User: Which surface does this minibinder cover on its target, a DNA-binding protein from Hyphomonas?
Target: MVGSKIRALRISQNRTLAELGAELGISHQQLQKYETGTNRLSAGMLSLVAEALRVPIADLFEDDSEDDASVNDPAARIRAECHDWINRTRSLEKLDSMARVLKALATG
Starting binder: SPSERRRSILLYEFIVRFTRSFARLAAEAGDRRLARRAREFLRDLREAARGSPSPREAVYRVLRRWLASQ

The predicted pose of the binder on its target:
Amino acid sequence: MVGSKIRALRISQNRTLAELGAELGISHQQLQKYETGTNRLSAGMLSLVAEALRVPIADLFEDDSEDDASVNDPAARIRAECHDWINRTRSLEKLDSMARVLKALATG
Amino acid sequence: SPSERRRSILLYEFIVRFTRSFARLAAEAGDRRLARRAREFLRDLREAARGSPSPREAVYRVLRRWLASQ
């Protein structure tokens, strides 16, 4: 996950959650949620993170040796993905449309 | 207006990306029926976009049709 790569890079640079969070304009709790995968990063936030860590954005997508805890539980993976999409989305129109897609797919 | 057209395209692309991600995960989970339904929804979106004055209208047209068949 991108979040665990961000954490690894931050730690390798001897930076705390508070220090990197301040550079990004977010709280250390918000940054921690990005690093643990609780919240998904938007394209804009990914760009800011790459800049603050001084790496090409492509480096954030490299899979060094991550284990996704949900790999052996397909329902958990699907649930986590849906939560991620919802948490990243602030537009009411997009949220409403997403909910309707899920309803349409679930009931047929 | 260009702003409204841009927002319409962004909604369409957002729904396509969301549904595509869902289809992939359903397929990886072995839920062939759910994966097939998600791919059918994507096909309907693409077809509606070709025949619609706006991408937003295509999204709503497909949603109305699918939910009415419930």

Expert: Its three helices cover the target's C-terminal helices, from Pro74 to Gly108. All structures here are computed, so every effect on binding is a prediction too.

User: Binder Leu25 touches target Ile78 and Glu81, Phe41 touches Val101, and Arg56 pairs with Glu93. What is the expected effect of L25Y+F41L+R56E?

Expert: Binding is expected to diminish sharply, with no reliable pose. Putting glutamate opposite target Glu93 may cause repulsion, though any of the replacements could contribute.

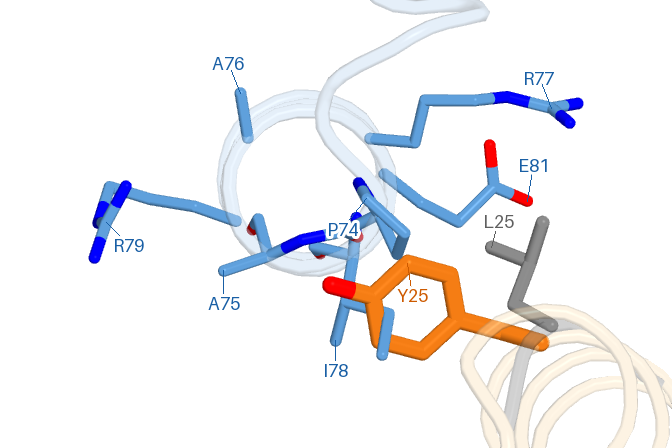
L25Y near target Ile78 and Glu81, overlaid on the earlier pose, with the old side chain gray, the new orange and target residues blue. Each close-up shows one of several predicted models, with close polar atoms joined by dashes; the discussion ignores those that don't recur across predictions.

User: Would L11F+L42A+L63H improve on the running best? Binder Leu11 meets target Glu93 and Lys94, Leu42 has no lasting partner, and Leu63 meets Ser97, Arg100 and Val101.

Expert: No, a large predicted setback. The binder's placement becomes uncertain, perhaps partly because polar histidine is a poor substitute for leucine beside target Val101.

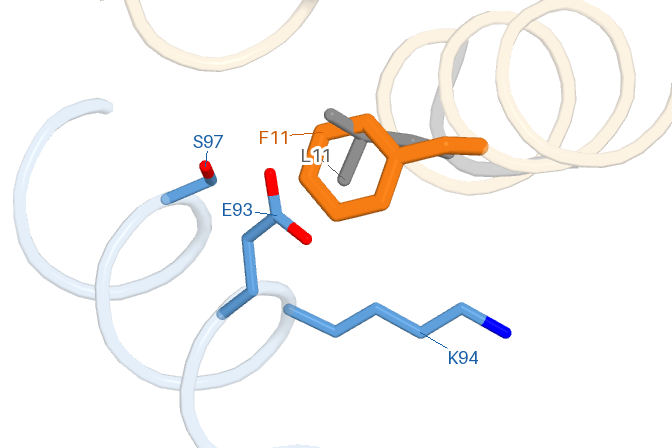
L11F beside target Glu93, Lys94 and Ser97.

User: Binder Tyr60 touches and hydrogen-bonds to target Glu93. Is Y60F a good or bad idea?

Expert: Neither; predicted binding holds steady. The ring still rests on Glu93, suggesting the hydrogen bond is dispensable. The starting design stays.

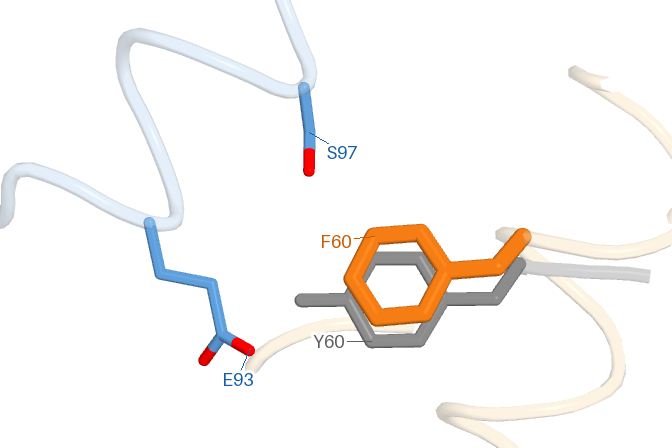
Y60F near target Glu93 and Ser97.

User: In helix 1, binder Ser21 hydrogen-bonds to target Glu81, Phe22 contacts Ile78, Cys82, Leu102 and Leu105, and Ala26 grazes Ile78. Does S21N+F22D+A26T make a better or worse binder?

Expert: A far worse one in the prediction, without a dependable pose. Burying aspartate's charge in that greasy patch is the likeliest cause.

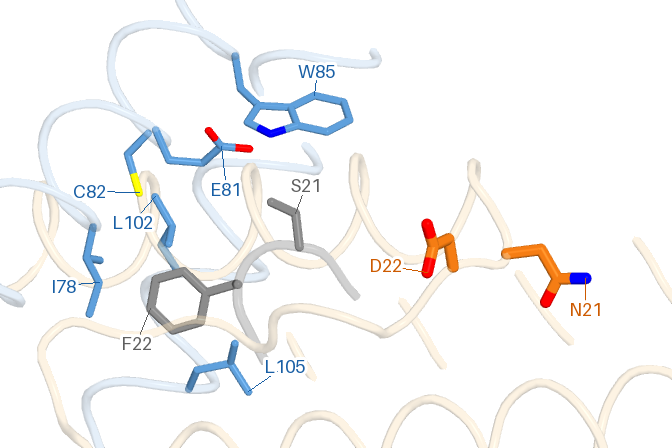
S21N+F22D overlaid on the earlier pose, near target Glu81, Trp85 and Leu102.

User: What should I expect from F18L+F22M+Y60D? Besides Phe22 and Tyr60, it replaces binder Phe18, which lies against target Trp85, Met98, Val101 and Leu102.

Expert: Much weaker predicted binding, and no clear pose. Two central rings disappear while an acid arrives near target Glu93; either change could be costly.

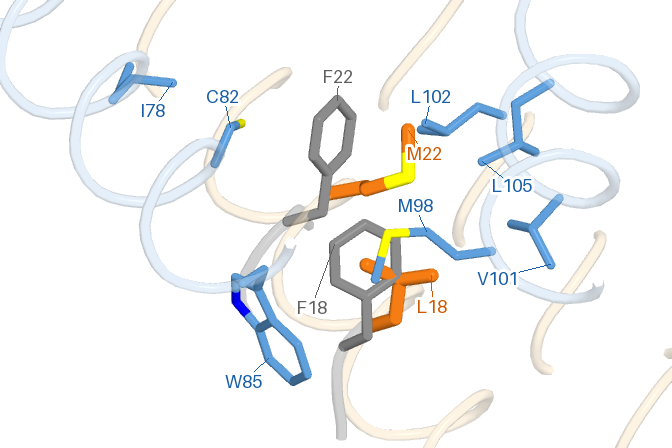
F18L+F22M among target Trp85, Met98, Leu102 and Leu105.

User: Binder Phe14 contacts target Trp85, Thr89, Lys94 and Met98, while Arg33 and Gln70 hydrogen-bond to the Gly108 backbone and Thr107, respectively. Would F14L+R33L+Q70Y be an improvement?

Expert: No, a predicted setback. Binder Tyr70 touches target Lys103 and Thr107, but both hydrogen bonds vanish and the smaller Leu14 misses Thr89. These losses may add up.

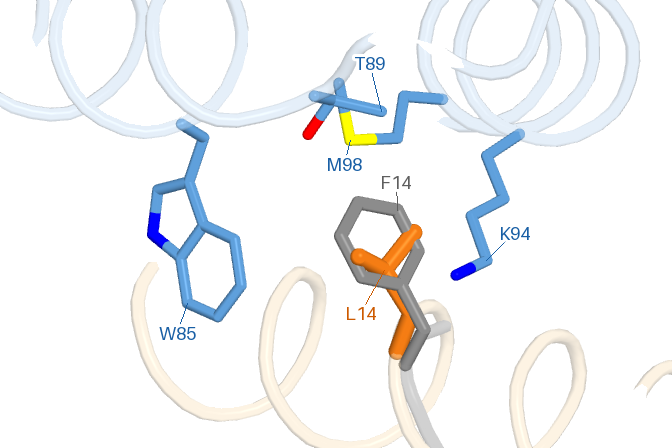
F14L near target Trp85, Thr89, Lys94 and Met98.

User: Is L25I+R56E+L63H a good idea? It revisits the binder's contacts with target Ile78, Glu93 and Val101.

Expert: A bad idea: predicted binding plunges and no convincing pose emerges. R56E and L63H both appeared in earlier variants that fared poorly, but neither is isolated.

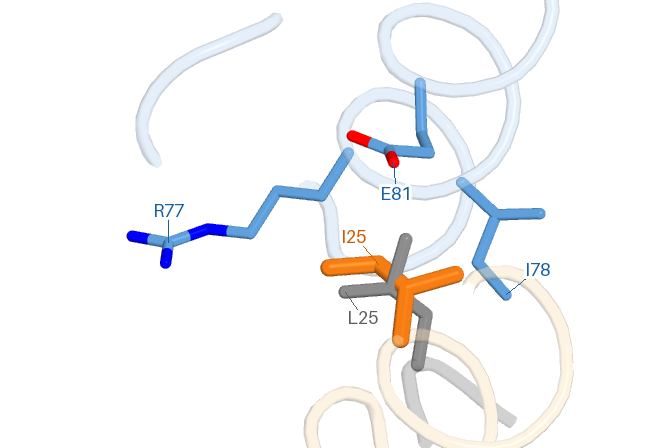
L25I beside target Arg77, Ile78 and Glu81.

User: Binder Arg17 leans on target Trp85, Leu34 on Leu105, and Arg37 hydrogen-bonds to the backbone of Ala104 and Leu105. Better or worse with R17W+L34I+R37I?

Expert: Far worse, as modelled. Binder Trp17 still meets target Trp85, but Phe14 loses it. Binder Ile34 only skims Leu105, and Ile37's side chain cannot hydrogen-bond. Crowding and lost backbone bonds may both contribute.

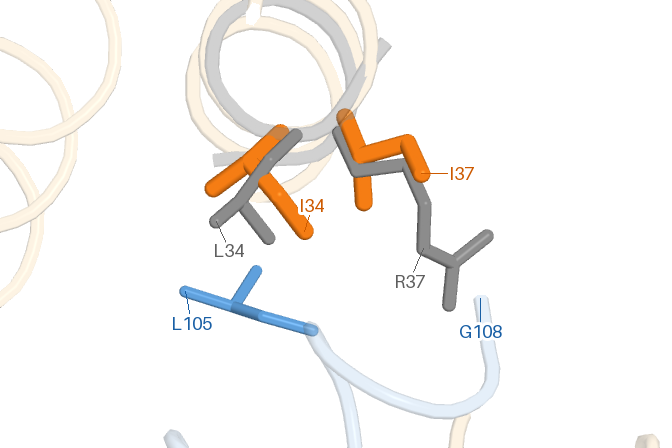
L34I+R37I near target Leu105 and Gly108, with the old binder overlaid on the new pose.

User: Binder Glu28 forms a salt bridge with target Arg77, and Leu11 and Leu63 contact the helix carrying Ser97. What is expected from L11V+E28V+L63A?

Expert: Binding is expected to weaken. The salt bridge goes, binder Val11 hardly reaches the target, and Ala63 retains only Arg100. The shorter side chains probably leave gaps.

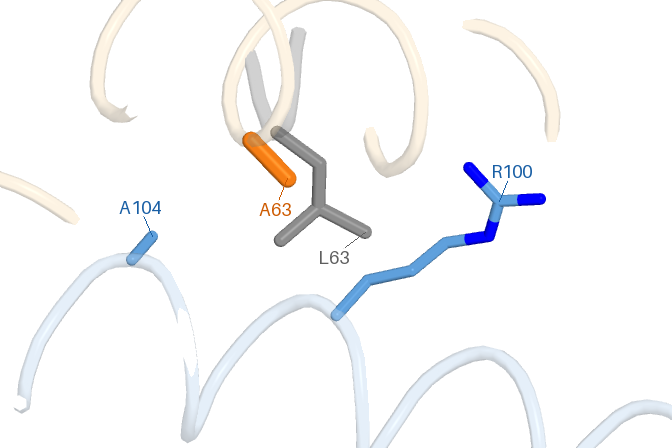
L63A near target Arg100 and Ala104, with the old binder overlaid on the new pose.

User: Would R17G alone, removing the binder arginine that lies on target Trp85, beat the running best?

Expert: Yes, a predicted improvement, making it the running best. Glycine scarcely touches Trp85, while binder Ser21 gains packing against target Glu81. Glycine usually destabilizes helices, but removing bulk here may let this one settle closer.

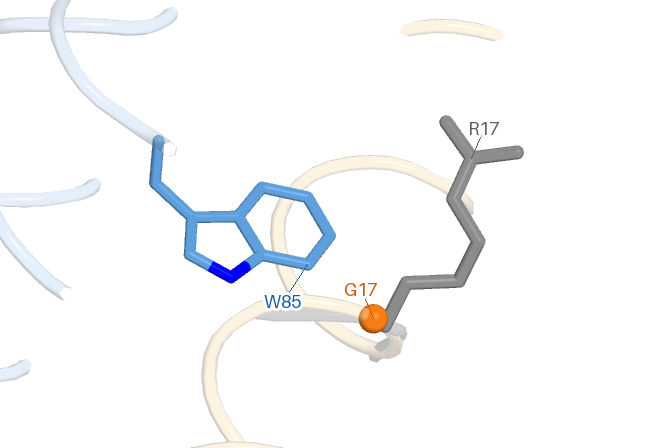
R17G beside target Trp85.

User: Binder Gly17 now grazes target Trp85, Leu63 meets Ser97, Arg100 and Val101, and Leu67 meets Arg100, Lys103 and Ala104. Good idea or bad: G17F+L63I+L67D?

Expert: Bad; modelled binding drops steeply. Binder Ile63 keeps only Arg100, and Asp67 just brushes it. Binder Phe17 and Arg6 contact the target's N-terminal region, which apparently cannot offset the lost helix 3 packing.

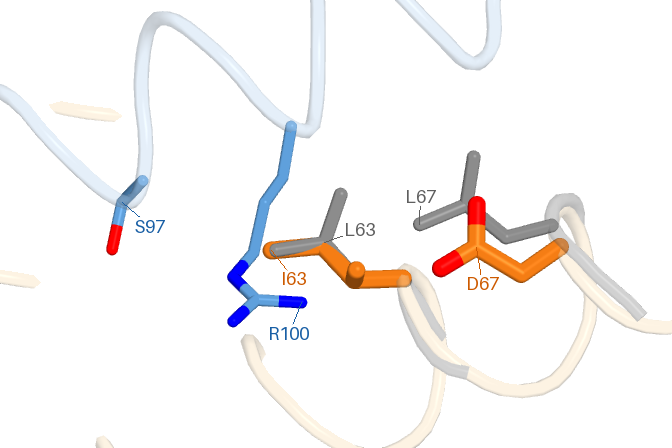
L63I+L67D near target Ser97 and Arg100, with the old binder overlaid on the new pose.

User: The binder's terminal Gln70 hydrogen-bonds to target Thr107. Does Q70E make it better or worse?

Expert: Neither; predicted binding stays comparable, so the running best stands. Glutamate makes only glancing contact with Thr107, suggesting this edge bond matters little.

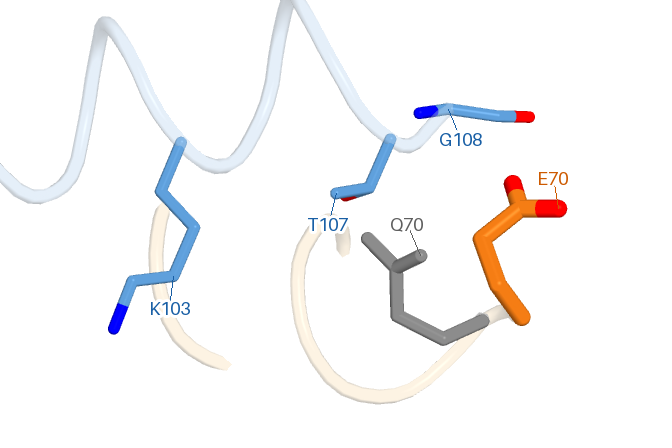
Q70E near target Lys103, Thr107 and Gly108.

User: Binder Ala29, at the end of helix 1, touches target Pro74. What is the expected effect of A29F?

Expert: Binding is expected to diminish. The ring reaches target Pro74, Arg77 and Ile78, but binder Ser21, Phe22 and Leu25 each lose a packing contact. It may wedge the helix away.

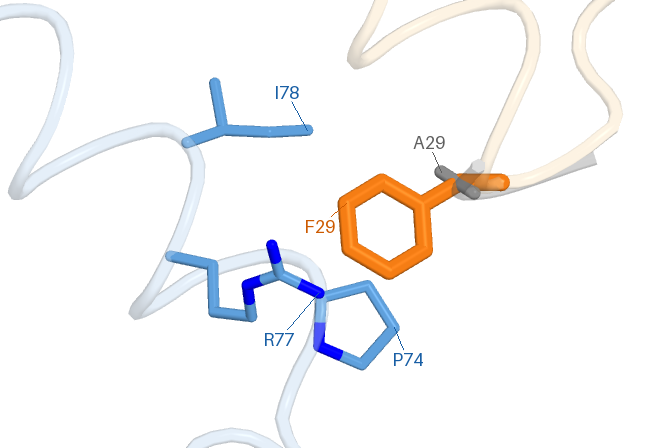
A29F against target Pro74, Arg77 and Ile78.

User: Would F14Y improve the running best? Binder Phe14 sits among target Trp85, Thr89, Lys94 and Met98.

Expert: No, a predicted step back, despite a new hydrogen bond to Thr89. Binder Ile15 loses target Val101 and Phe18 loses Cys82, so accommodating the hydroxyl may disturb nearby packing.

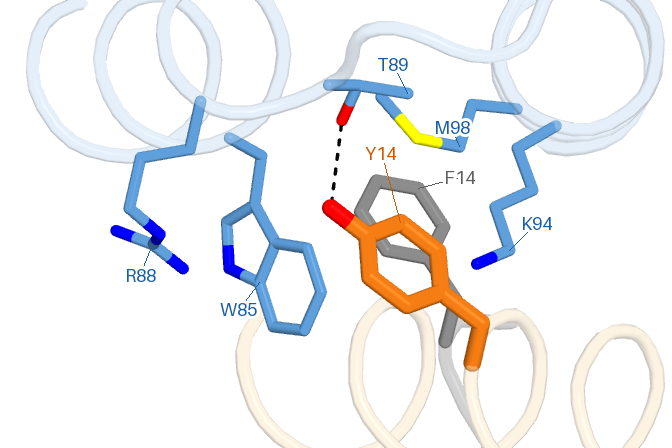
F14Y among target Trp85, Thr89, Lys94 and Met98.

User: Binder Phe22 occupies the patch around target Leu102, Leu25 touches Arg77, Ile78 and Glu81, and Glu40 has no regular partner. Is F22Y+L25Y+E40R a good idea?

Expert: No, predicted affinity falls. Binder Tyr22 keeps its partners, Tyr25 retains only Glu81, and Arg40 finds none. A hydroxyl in a greasy patch and poorer packing on Ile78 are both plausible causes.

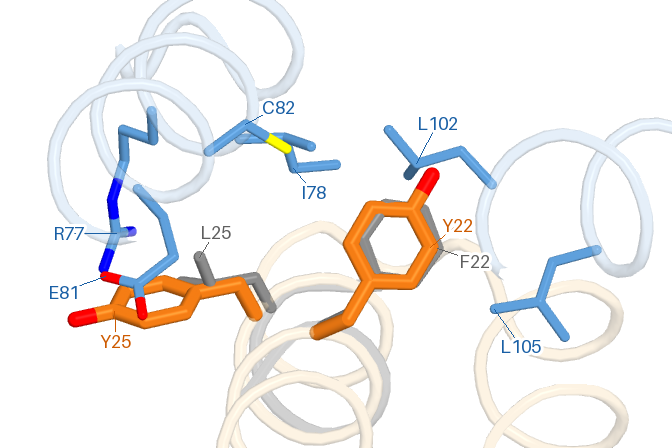
F22Y+L25Y near target Ile78, Glu81, Leu102 and Leu105.

User: Binder Leu10 grazes target Lys94, Ala29 touches Pro74, and loop residue Asp31 makes no consistent contact. Better or worse with L10E+A29G+D31F?

Expert: A better binder in the prediction, and it becomes the running best. Binder Phe31 rests on target Pro74 and Ile78, while Glu10 and Gly29 make only slight contact. The added hydrophobic cover probably helps, though the replacements are not separated.

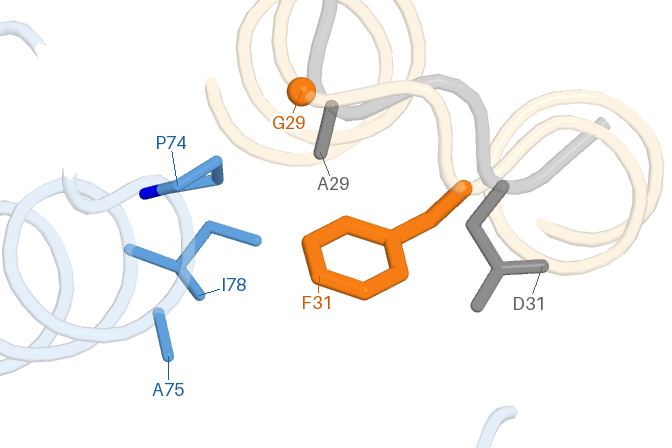
A29G+D31F beside target Pro74, Ala75 and Ile78.

User: Binder Phe14 and Ser21 flank target Trp85, and Phe41 covers Val101 and Leu105. What is expected from F14V+S21W+F41W?

Expert: Binding is expected to fall sharply, leaving no trustworthy pose. Valine may leave a cavity, while the tryptophans may crowd the interface.

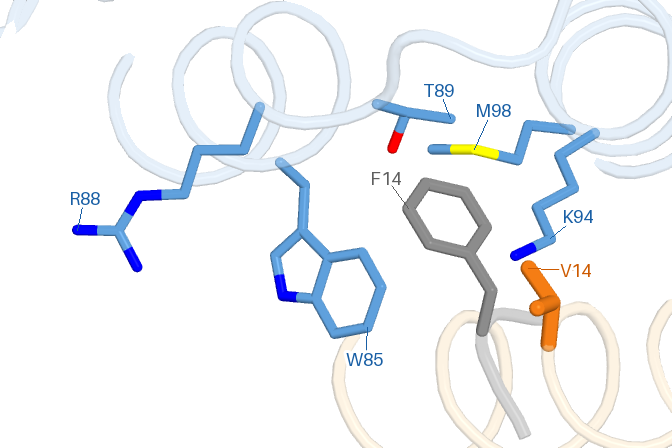
F14V near target Trp85, Thr89, Lys94 and Met98.

User: Which design comes out best overall, and what does this target want?

Expert: The one carrying L10E+R17G+A29G+D31F, predicted to bind far better than the start, with a confidently modelled interface: SPSERRRSIELYEFIVGFTRSFARLAAEGGFRRLARRAREFLRDLREAARGSPSPREAVYRVLRRWLASQ

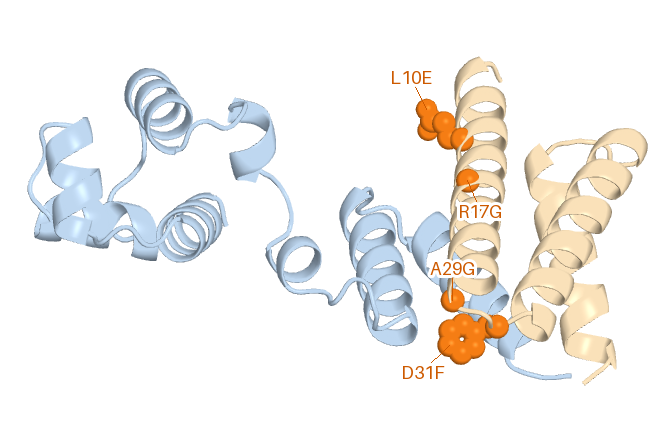
The final complex, with the target pale blue, the binder pale orange and side chains differing from the start as orange spheres.

The predictions favor a hydrophobic center: binder Phe14, Phe18 and Phe22 against target Trp85, Met98, Leu102 and Leu105, supported by binder leucines at 11, 25, 63 and 67. Around it, the best design keeps binder Glu28 opposite target Arg77, Arg56 opposite Glu93, and Arg33 and Arg37 on the C-terminal backbone. Most of these positions change only in combination, so their individual worth is uncertain.

The predictions also favor minimal side chains at binder positions 17 and 29, and apparently a ring at 31 covering target Pro74 and Ile78. The hydrogen bonds from binder Tyr60 and Gln70 seem optional. Avoid bulk at 29, a hydroxyl on the ring at 14 and, more tentatively, buried charge, shrunken central side chains or acids facing target Glu93.